The target is the probable branched-chain amino acid transport ATP-binding protein LivG from Thermofilum sp.

Target sequence: MTSDDLLFLAKNVSKSFGGLVALDKVTVAVPEGALTLMIGPNGSGKTTFLQVACGVLKPDNGALLFAGRNVTGLPPYARFRLGIVTTFQIPRLFPSLSVLENVLLAAQKVRESPLSLLSSRKGERDLVERAFEVLKLLSLDRVWDKPARALSGGQMKLLELARALVSEPKLLLLDEPLAGVNPALAGEIMQFLSKVRREKGVAMLLVEHRLDIALKHADYVYVLHHGRVISEGSPETVVEDPLVAKAYLGE

Starting minibinder sequence: MITFSEVRQKVLDELKKVLEDPDERSDYTEEQIYLIEYFYQFLSEEDDPDDTAAFLNWFEFFL

Predicted complex (target, then binder):
Amino acid sequence: MTSDDLLFLAKNVSKSFGGLVALDKVTVAVPEGALTLMIGPNGSGKTTFLQVACGVLKPDNGALLFAGRNVTGLPPYARFRLGIVTTFQIPRLFPSLSVLENVLLAAQKVRESPLSLLSSRKGERDLVERAFEVLKLLSLDRVWDKPARALSGGQMKLLELARALVSEPKLLLLDEPLAGVNPALAGEIMQFLSKVRREKGVAMLLVEHRLDIALKHADYVYVLHHGRVISEGSPETVVEDPLVAKAYLGE
Amino acid sequence: MITFSEVRQKVLDELKKVLEDPDERSDYTEEQIYLIEYFYQFLSEEDDPDDTAAFLNWFEFFL
């Protein structure tokens, strides 16, 4: 894989907290339109890596490149505007906002047309239409008017995904999107992500704990252990790597 | 038809409720209250959906 094919590259990224090494020269690449999976035991550095990738944490060393541009020093909002989007839990501040309102709040205008000079109202209708299309894609359209606090845990997971998708990301960073969901919903989430990847060309970096449903959908896998990439490759290669089994046995 | 301006106003109303209602306010640390006040001020002065979405993506890490 050459750097010319890469949408996102974290190169030799290191991060420590008061002497605790969380990341040690981590190199991770996400090609355009690819679904890349990062797995590892708890405490392996996965969450820290994602926080560095989205700009919440500044790395101590290394560089981050996005579409050929160095983004290492950019804050999260600037990375968001470039198309690097991550999922968050819905803030507790908005429990009374409807499902649609939560999605609309996360929307951004991605495309300007020659007609954008004619009406800002057209821009508003486009945002609402996109929000509703995303809700329908995730089977949340029937609850569009329910307050977010009334959603099931599974519906909240789908709403988090909807908020990220409505911004039409180029790179989607997903922090354990399958955690705490039953296998049927997990399969459904992965099918939705695969559909989005195929139809919209969205590149994805999924951070997950275990080798399960997500592995079947990954184009490439990184395994973190004690802040280092200990294995990488196709899902088939990683599953057969003895170092991966050893890392999880230490849990 | 629901609009961004309507959603923005609902968010402002919810933030104001947190800032003014002692029961709601007690659920937050003083650091979080400072951030909520900052977001309220930002949103009161800014009505561009792109700026709001970008700020929200950053802001949620701190709550």

Nothing here is measured in a lab: every structure and every outcome is a computer prediction.

How would you tag the predicted binding of the N57Y variant, mutated in the binder's helix 4: better, worse or a tie?

Result: Better. The starting design cannot be placed reliably on the target, but this variant can. Y57 lies against the target's P76, F80, V85, T86 and F88 and hydrogen bonds to the backbone of T86. Tyrosine probably suits this greasy patch because it offers a broad ring to bury and a polar tip for the backbone, while asparagine is short and polar. This variant becomes the working design.

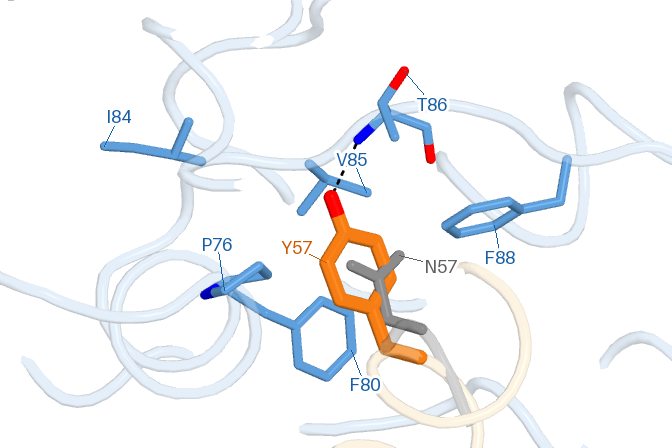
N57Y beside target residues P76, F80, I84, V85, T86 and F88, with the old side chain in gray, the new one in orange and the target's residues in blue. The close-ups each come from a single predicted structure, whose polar contacts are dashed; the text counts only contacts that most of the models share.

What verdict would you give S5E, in helix 1, for predicted binding?

Result: Strongly unfavourable; predicted binding drops sharply. The binder's S5 hydrogen bonds to the target's E124 through both side chain and backbone. With glutamate there, the model no longer settles on a binding position. A likely reason is that a small hydrogen bond donor has given way to a negative charge beside another negative charge. S5 stays.

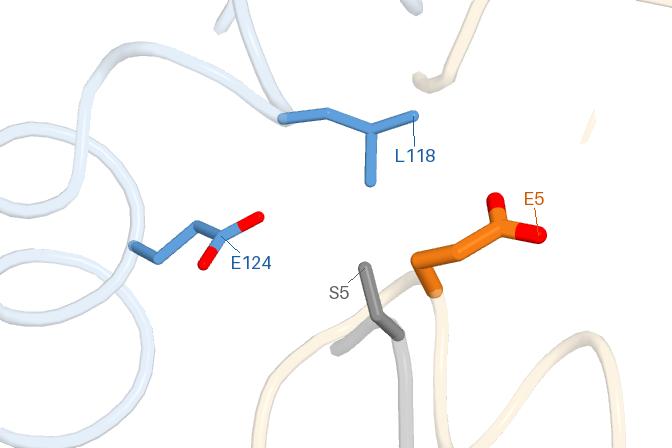
S5E with the target's L118 and E124.

Take S5E together with V18I, also in helix 1. Is predicted binding increased, decreased or unchanged?

Result: Decreased. In the working design, V18 only grazes the target's L93, so a slightly larger side chain has little to build on. The variant again has no dependable placement, plausibly because E5 is still at odds with the target's E124. V18I is not tested alone, and neither mutation is kept.

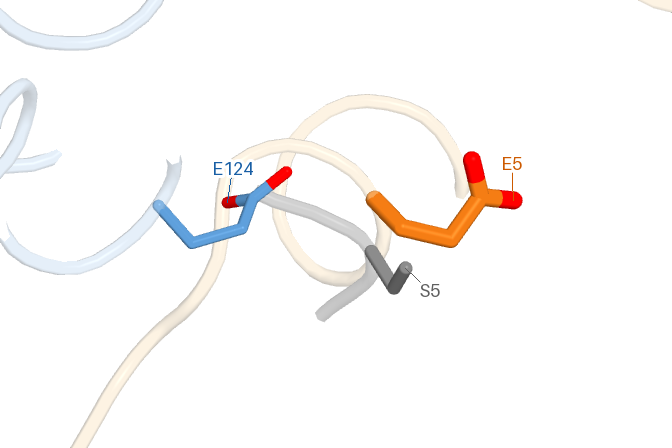
S5E with the target's E124.

Is the A53S variant, mutated in helix 4, expected to bind the target worse?

Result: Yes, worse. The methyl group of A53 nestles against the target's F80 and A106, and with serine the docking becomes uncertain. A hydroxyl is probably costly to bury between these nonpolar side chains, and serine also favours helices less than alanine does. A53 stays.

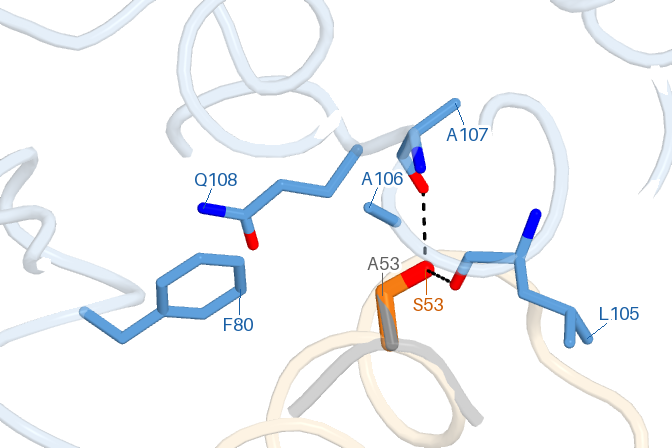
A53S with the target's F80, L105, A106, A107 and Q108.

Better, worse or a tie: what is the prediction for E14Y, in helix 1?

Result: Worse. E14 rests against the target's P95 and hydrogen bonds to S96. The tyrosine variant cannot be positioned with confidence, so there are no new contacts to inspect. One possibility is that a bulky, rigid ring fits poorly against this target loop. The working design keeps E14.

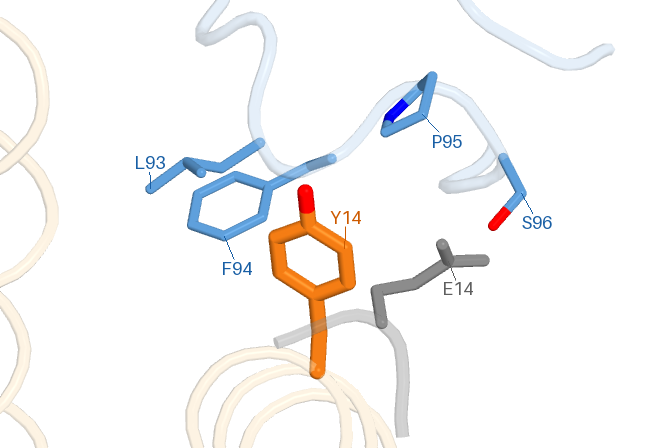
E14Y with the target's L93, F94, P95 and S96.

How would you judge W58E, in helix 4, for its modelled effect on binding?

Result: Favourable; modelled binding goes up. W58 leans on the target's Y77. E58 keeps that contact, adds P76 and hydrogen bonds to the backbone of Y77. These target residues sit at the start of a helix, where free backbone NH groups often welcome a carboxylate, which may explain the gain. Elsewhere, the binder's E14 gains a hydrogen bond to the backbone of S96, and its L15 meets F94. W58E joins the working design.

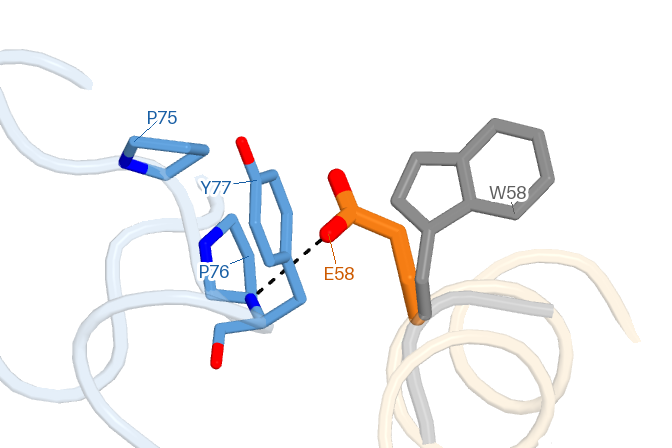
W58E with the target's P75, P76 and Y77.

Does D51T, in helix 4, leave computed binding increased, decreased or unchanged?

Result: Essentially unchanged. D51 forms a salt bridge with the target's R81, which threonine only brushes. The binder's E14 also loses its contacts with F94, P95 and the backbone of S96. The contacts do not explain why these losses cost so little, but the salt bridge appears dispensable. The mutation is not adopted here.

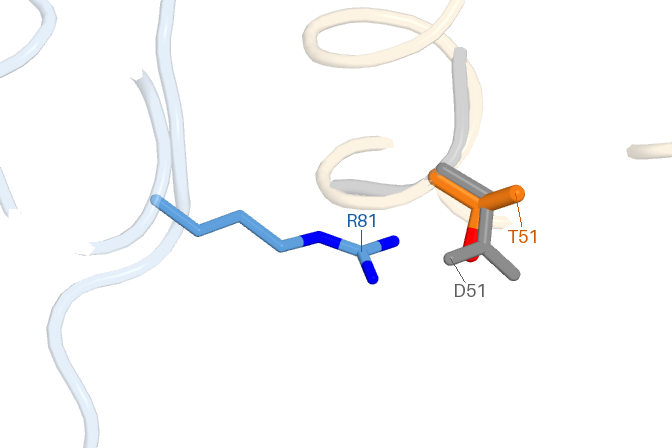
D51T with the target's R81.

Is the I2V variant, mutated in the binder's N-terminal loop, predicted to bind worse?

Result: No, about equally. I2 touches the target's L100 and E101, while the shorter valine reaches only L100. The nonpolar contact survives, and the extra reach seems to matter little. The working design retains I2.

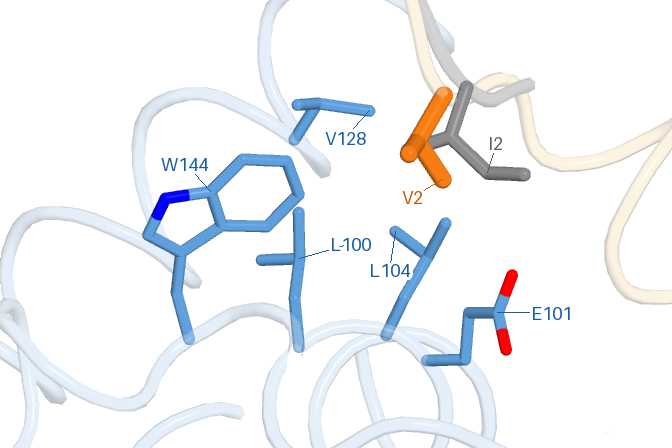
I2V with the target's L100, E101, L104, V128 and W144.

Which tag fits the predicted binding of E14L, in helix 1: better, worse or a tie?

Result: A tie. E14 lies along the target's F94 and P95 and hydrogen bonds to the side chain and backbone of S96. Leucine gives these up and settles against L97. The binder's D27 gains a backbone hydrogen bond to R92, while L15 loses F94, and F59 and L63 lose L93. The gains may offset the losses, and the bonds to S96 are evidently not essential in this model. E14 stays.

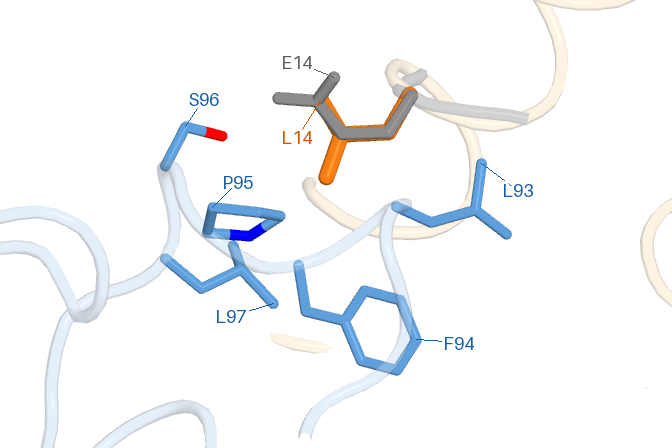
E14L with the target's L93, F94, P95, S96 and L97.

What is your verdict on the predicted binding of a variant with both D50N and Y57N, in helix 4?

Result: Strongly unfavourable; predicted binding falls a long way, and the binder has no reliable placement. In the working design, D50 contacts the target's Q108 and K109 and hydrogen bonds to the K109 backbone, while Y57 fills the patch around F80 and F88. Losing the tyrosine is the likelier cause, since the starting design has the same docking problem with N57, though this pair does not isolate it. Both mutations are dropped.

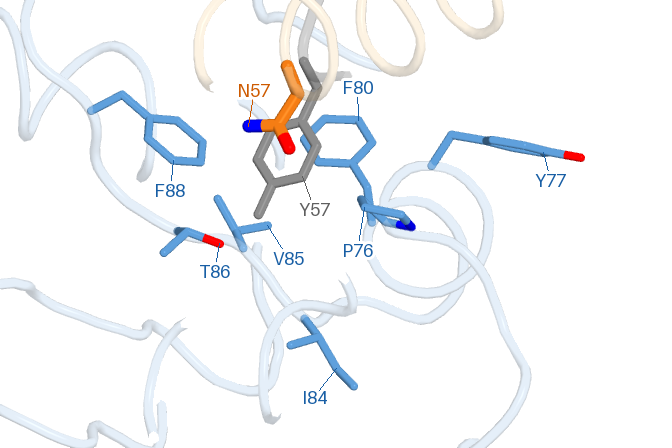
Y57N with the target's P76, Y77, F80, I84, V85, T86 and F88.

Now combine V11A in helix 1 with D50N in helix 4. Would you classify expected binding as increased, decreased or unchanged?

Result: Increased. A11 touches the target's F94 and L105, just as valine does. N50 no longer rests against K109, but keeps the hydrogen bond to its backbone and the contact with Q108, so that bond does not need a charged side chain. The binder's E14 gains contact with S96 and L97, while I2 loses E101 and Y28 loses L93. The smaller alanine may let helix 1 settle differently, but the gain cannot be assigned to either mutation alone. Both enter the working design.

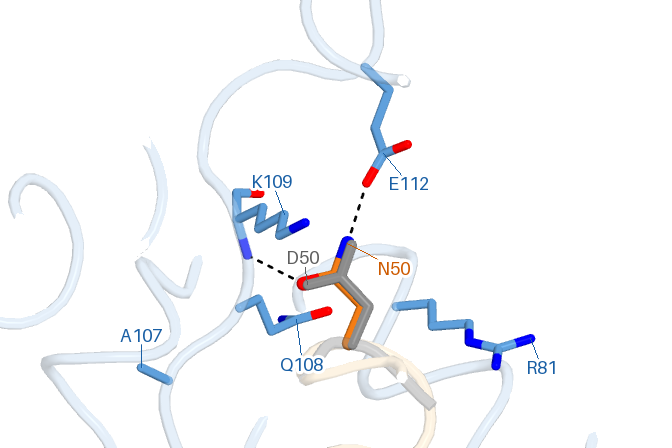
D50N with the target's R81, A107, Q108, K109 and E112.

Will the E14I variant, mutated in helix 1, bind worse according to the model?

Result: Yes, worse. Isoleucine keeps glutamate's contacts with the target's F94 and L97 but loses S96, hydrogen bonds included. The binder's F4 gains a backbone hydrogen bond to E124 and F39 reaches F94, while L56 loses F94. Since leucine ties in an earlier working design, the missing bonds are unlikely to be the whole story. Shape may matter: isoleucine branches close to the backbone and tyrosine carries a stiff ring, whereas glutamate and leucine adjust more easily. E14 is retained.

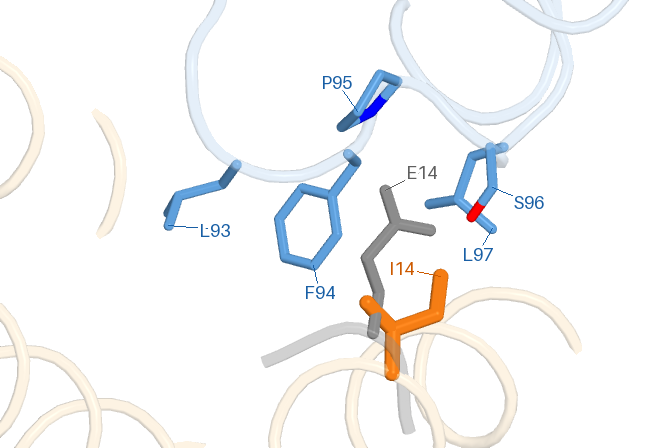
E14I with the target's L93, F94, P95, S96 and L97.

Would you tag F61L, in helix 4, as better, worse or a tie for predicted binding?

Result: Better. F61 contacts the target's C54, V56, P76, T86 and F88. Leucine lets go of C54 and T86 but holds the rest. Meanwhile, the binder's F55 reaches Y77, F62 reaches V56 and Y28 regains L93. A smaller hydrophobic side chain may allow the surrounding helix to seat more comfortably. F61L is carried forward.

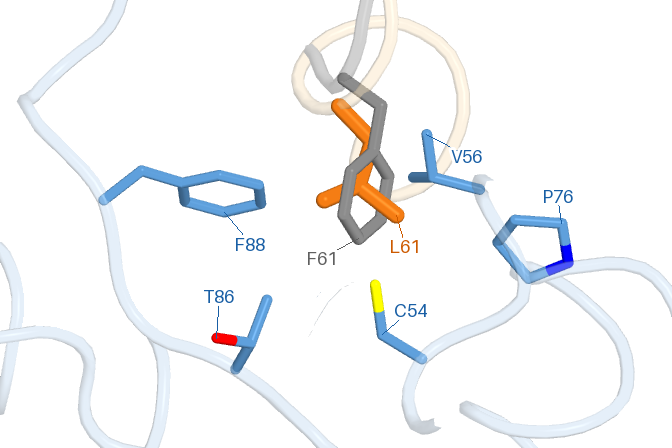
F61L with the target's C54, V56, P76, T86 and F88.

What verdict does I36E, in helix 3, earn for computed binding?

Result: Strongly unfavourable; computed binding goes down steeply. I36 sits against the target's L93, whereas glutamate forms a salt bridge with R92. The binder's L15 and Y28 also lose L93, and F55 loses Y77. New contacts from F4 to L105 and from E60 to R92 do not compensate. The charge probably disrupts a hydrophobic cluster around L93 that is worth more than the salt bridge. I36 stays.

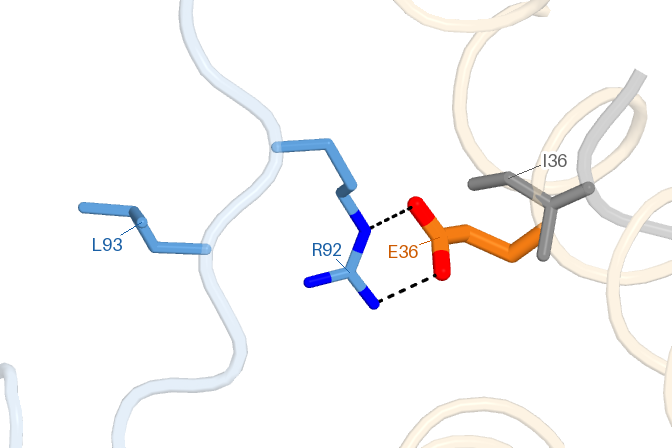
I36E with the target's R92 and L93.

With D51T and F59L together in helix 4, is predicted binding increased, decreased or unchanged?

Result: Increased. T51 gives up the salt bridge to the target's R81 and makes no lasting contact of its own. F59 has no consistent partner on the target, but L59 rests against L93. The binder's N50 now touches R81, and E60 gains contact with L93 and a hydrogen bond to the R92 backbone. In exchange, E14 loses some of its hold on S96, and L15 loses L93. D51T alone is neutral in an earlier working design, which points toward F59L without proving it responsible. Both are kept.

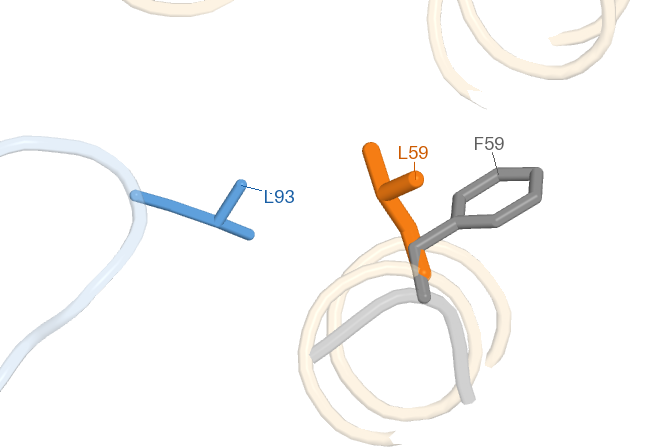
F59L with the target's L93.

That variant is the best overall. It carries V11A, D50N, D51T, N57Y, W58E, F59L and F61L, is predicted to bind far better than the start, and has a confidently modelled interface.

Final sequence: MITFSEVRQKALDELKKVLEDPDERSDYTEEQIYLIEYFYQFLSEEDDPNTTAAFLYELELFL

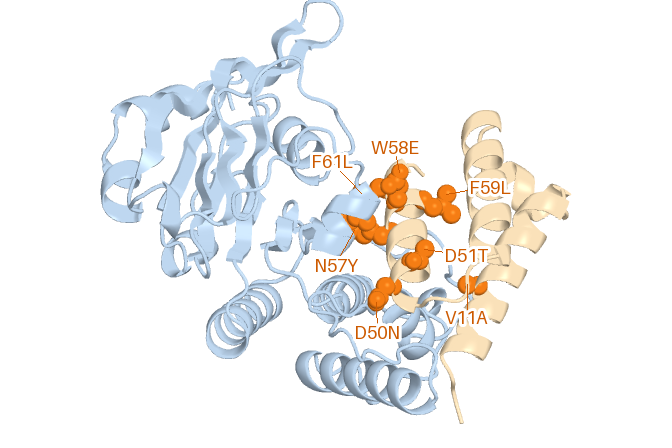
The final complex, with the target in pale blue, the binder in pale orange and the side chains that differ from the start as orange spheres.

For this target, the predictions favour an interface carried by the binder's helices 4 and 1. In helix 4, they favour tyrosine at 57 against the target's F80, F88 and T86 backbone, a small nonpolar residue at 53, glutamate at 58 for the Y77 backbone, and leucine over phenylalanine at 61. The best design also has asparagine at 50 bonding to the K109 backbone and leucine at 59 against L93, each introduced as part of a pair. Its E60 forms a salt bridge with the target's R163 despite lying near E160, though that position is never varied.

In helix 1, the predictions favour serine at 5 for the target's E124, nonpolar side chains at 7, 11 and 15 against the surface formed by F94, L104 and L105, and glutamate or leucine at 14. In helix 3, position 36 is best left hydrophobic beside L93.

The predictions disfavour a negative charge at 5 or 36, a hydroxyl at 53, asparagine at 57, and tyrosine or isoleucine at 14. The salt bridges tested to the target's R81 and R92 appear to count for less than well-fitted nonpolar contacts and hydrogen bonds to its backbone.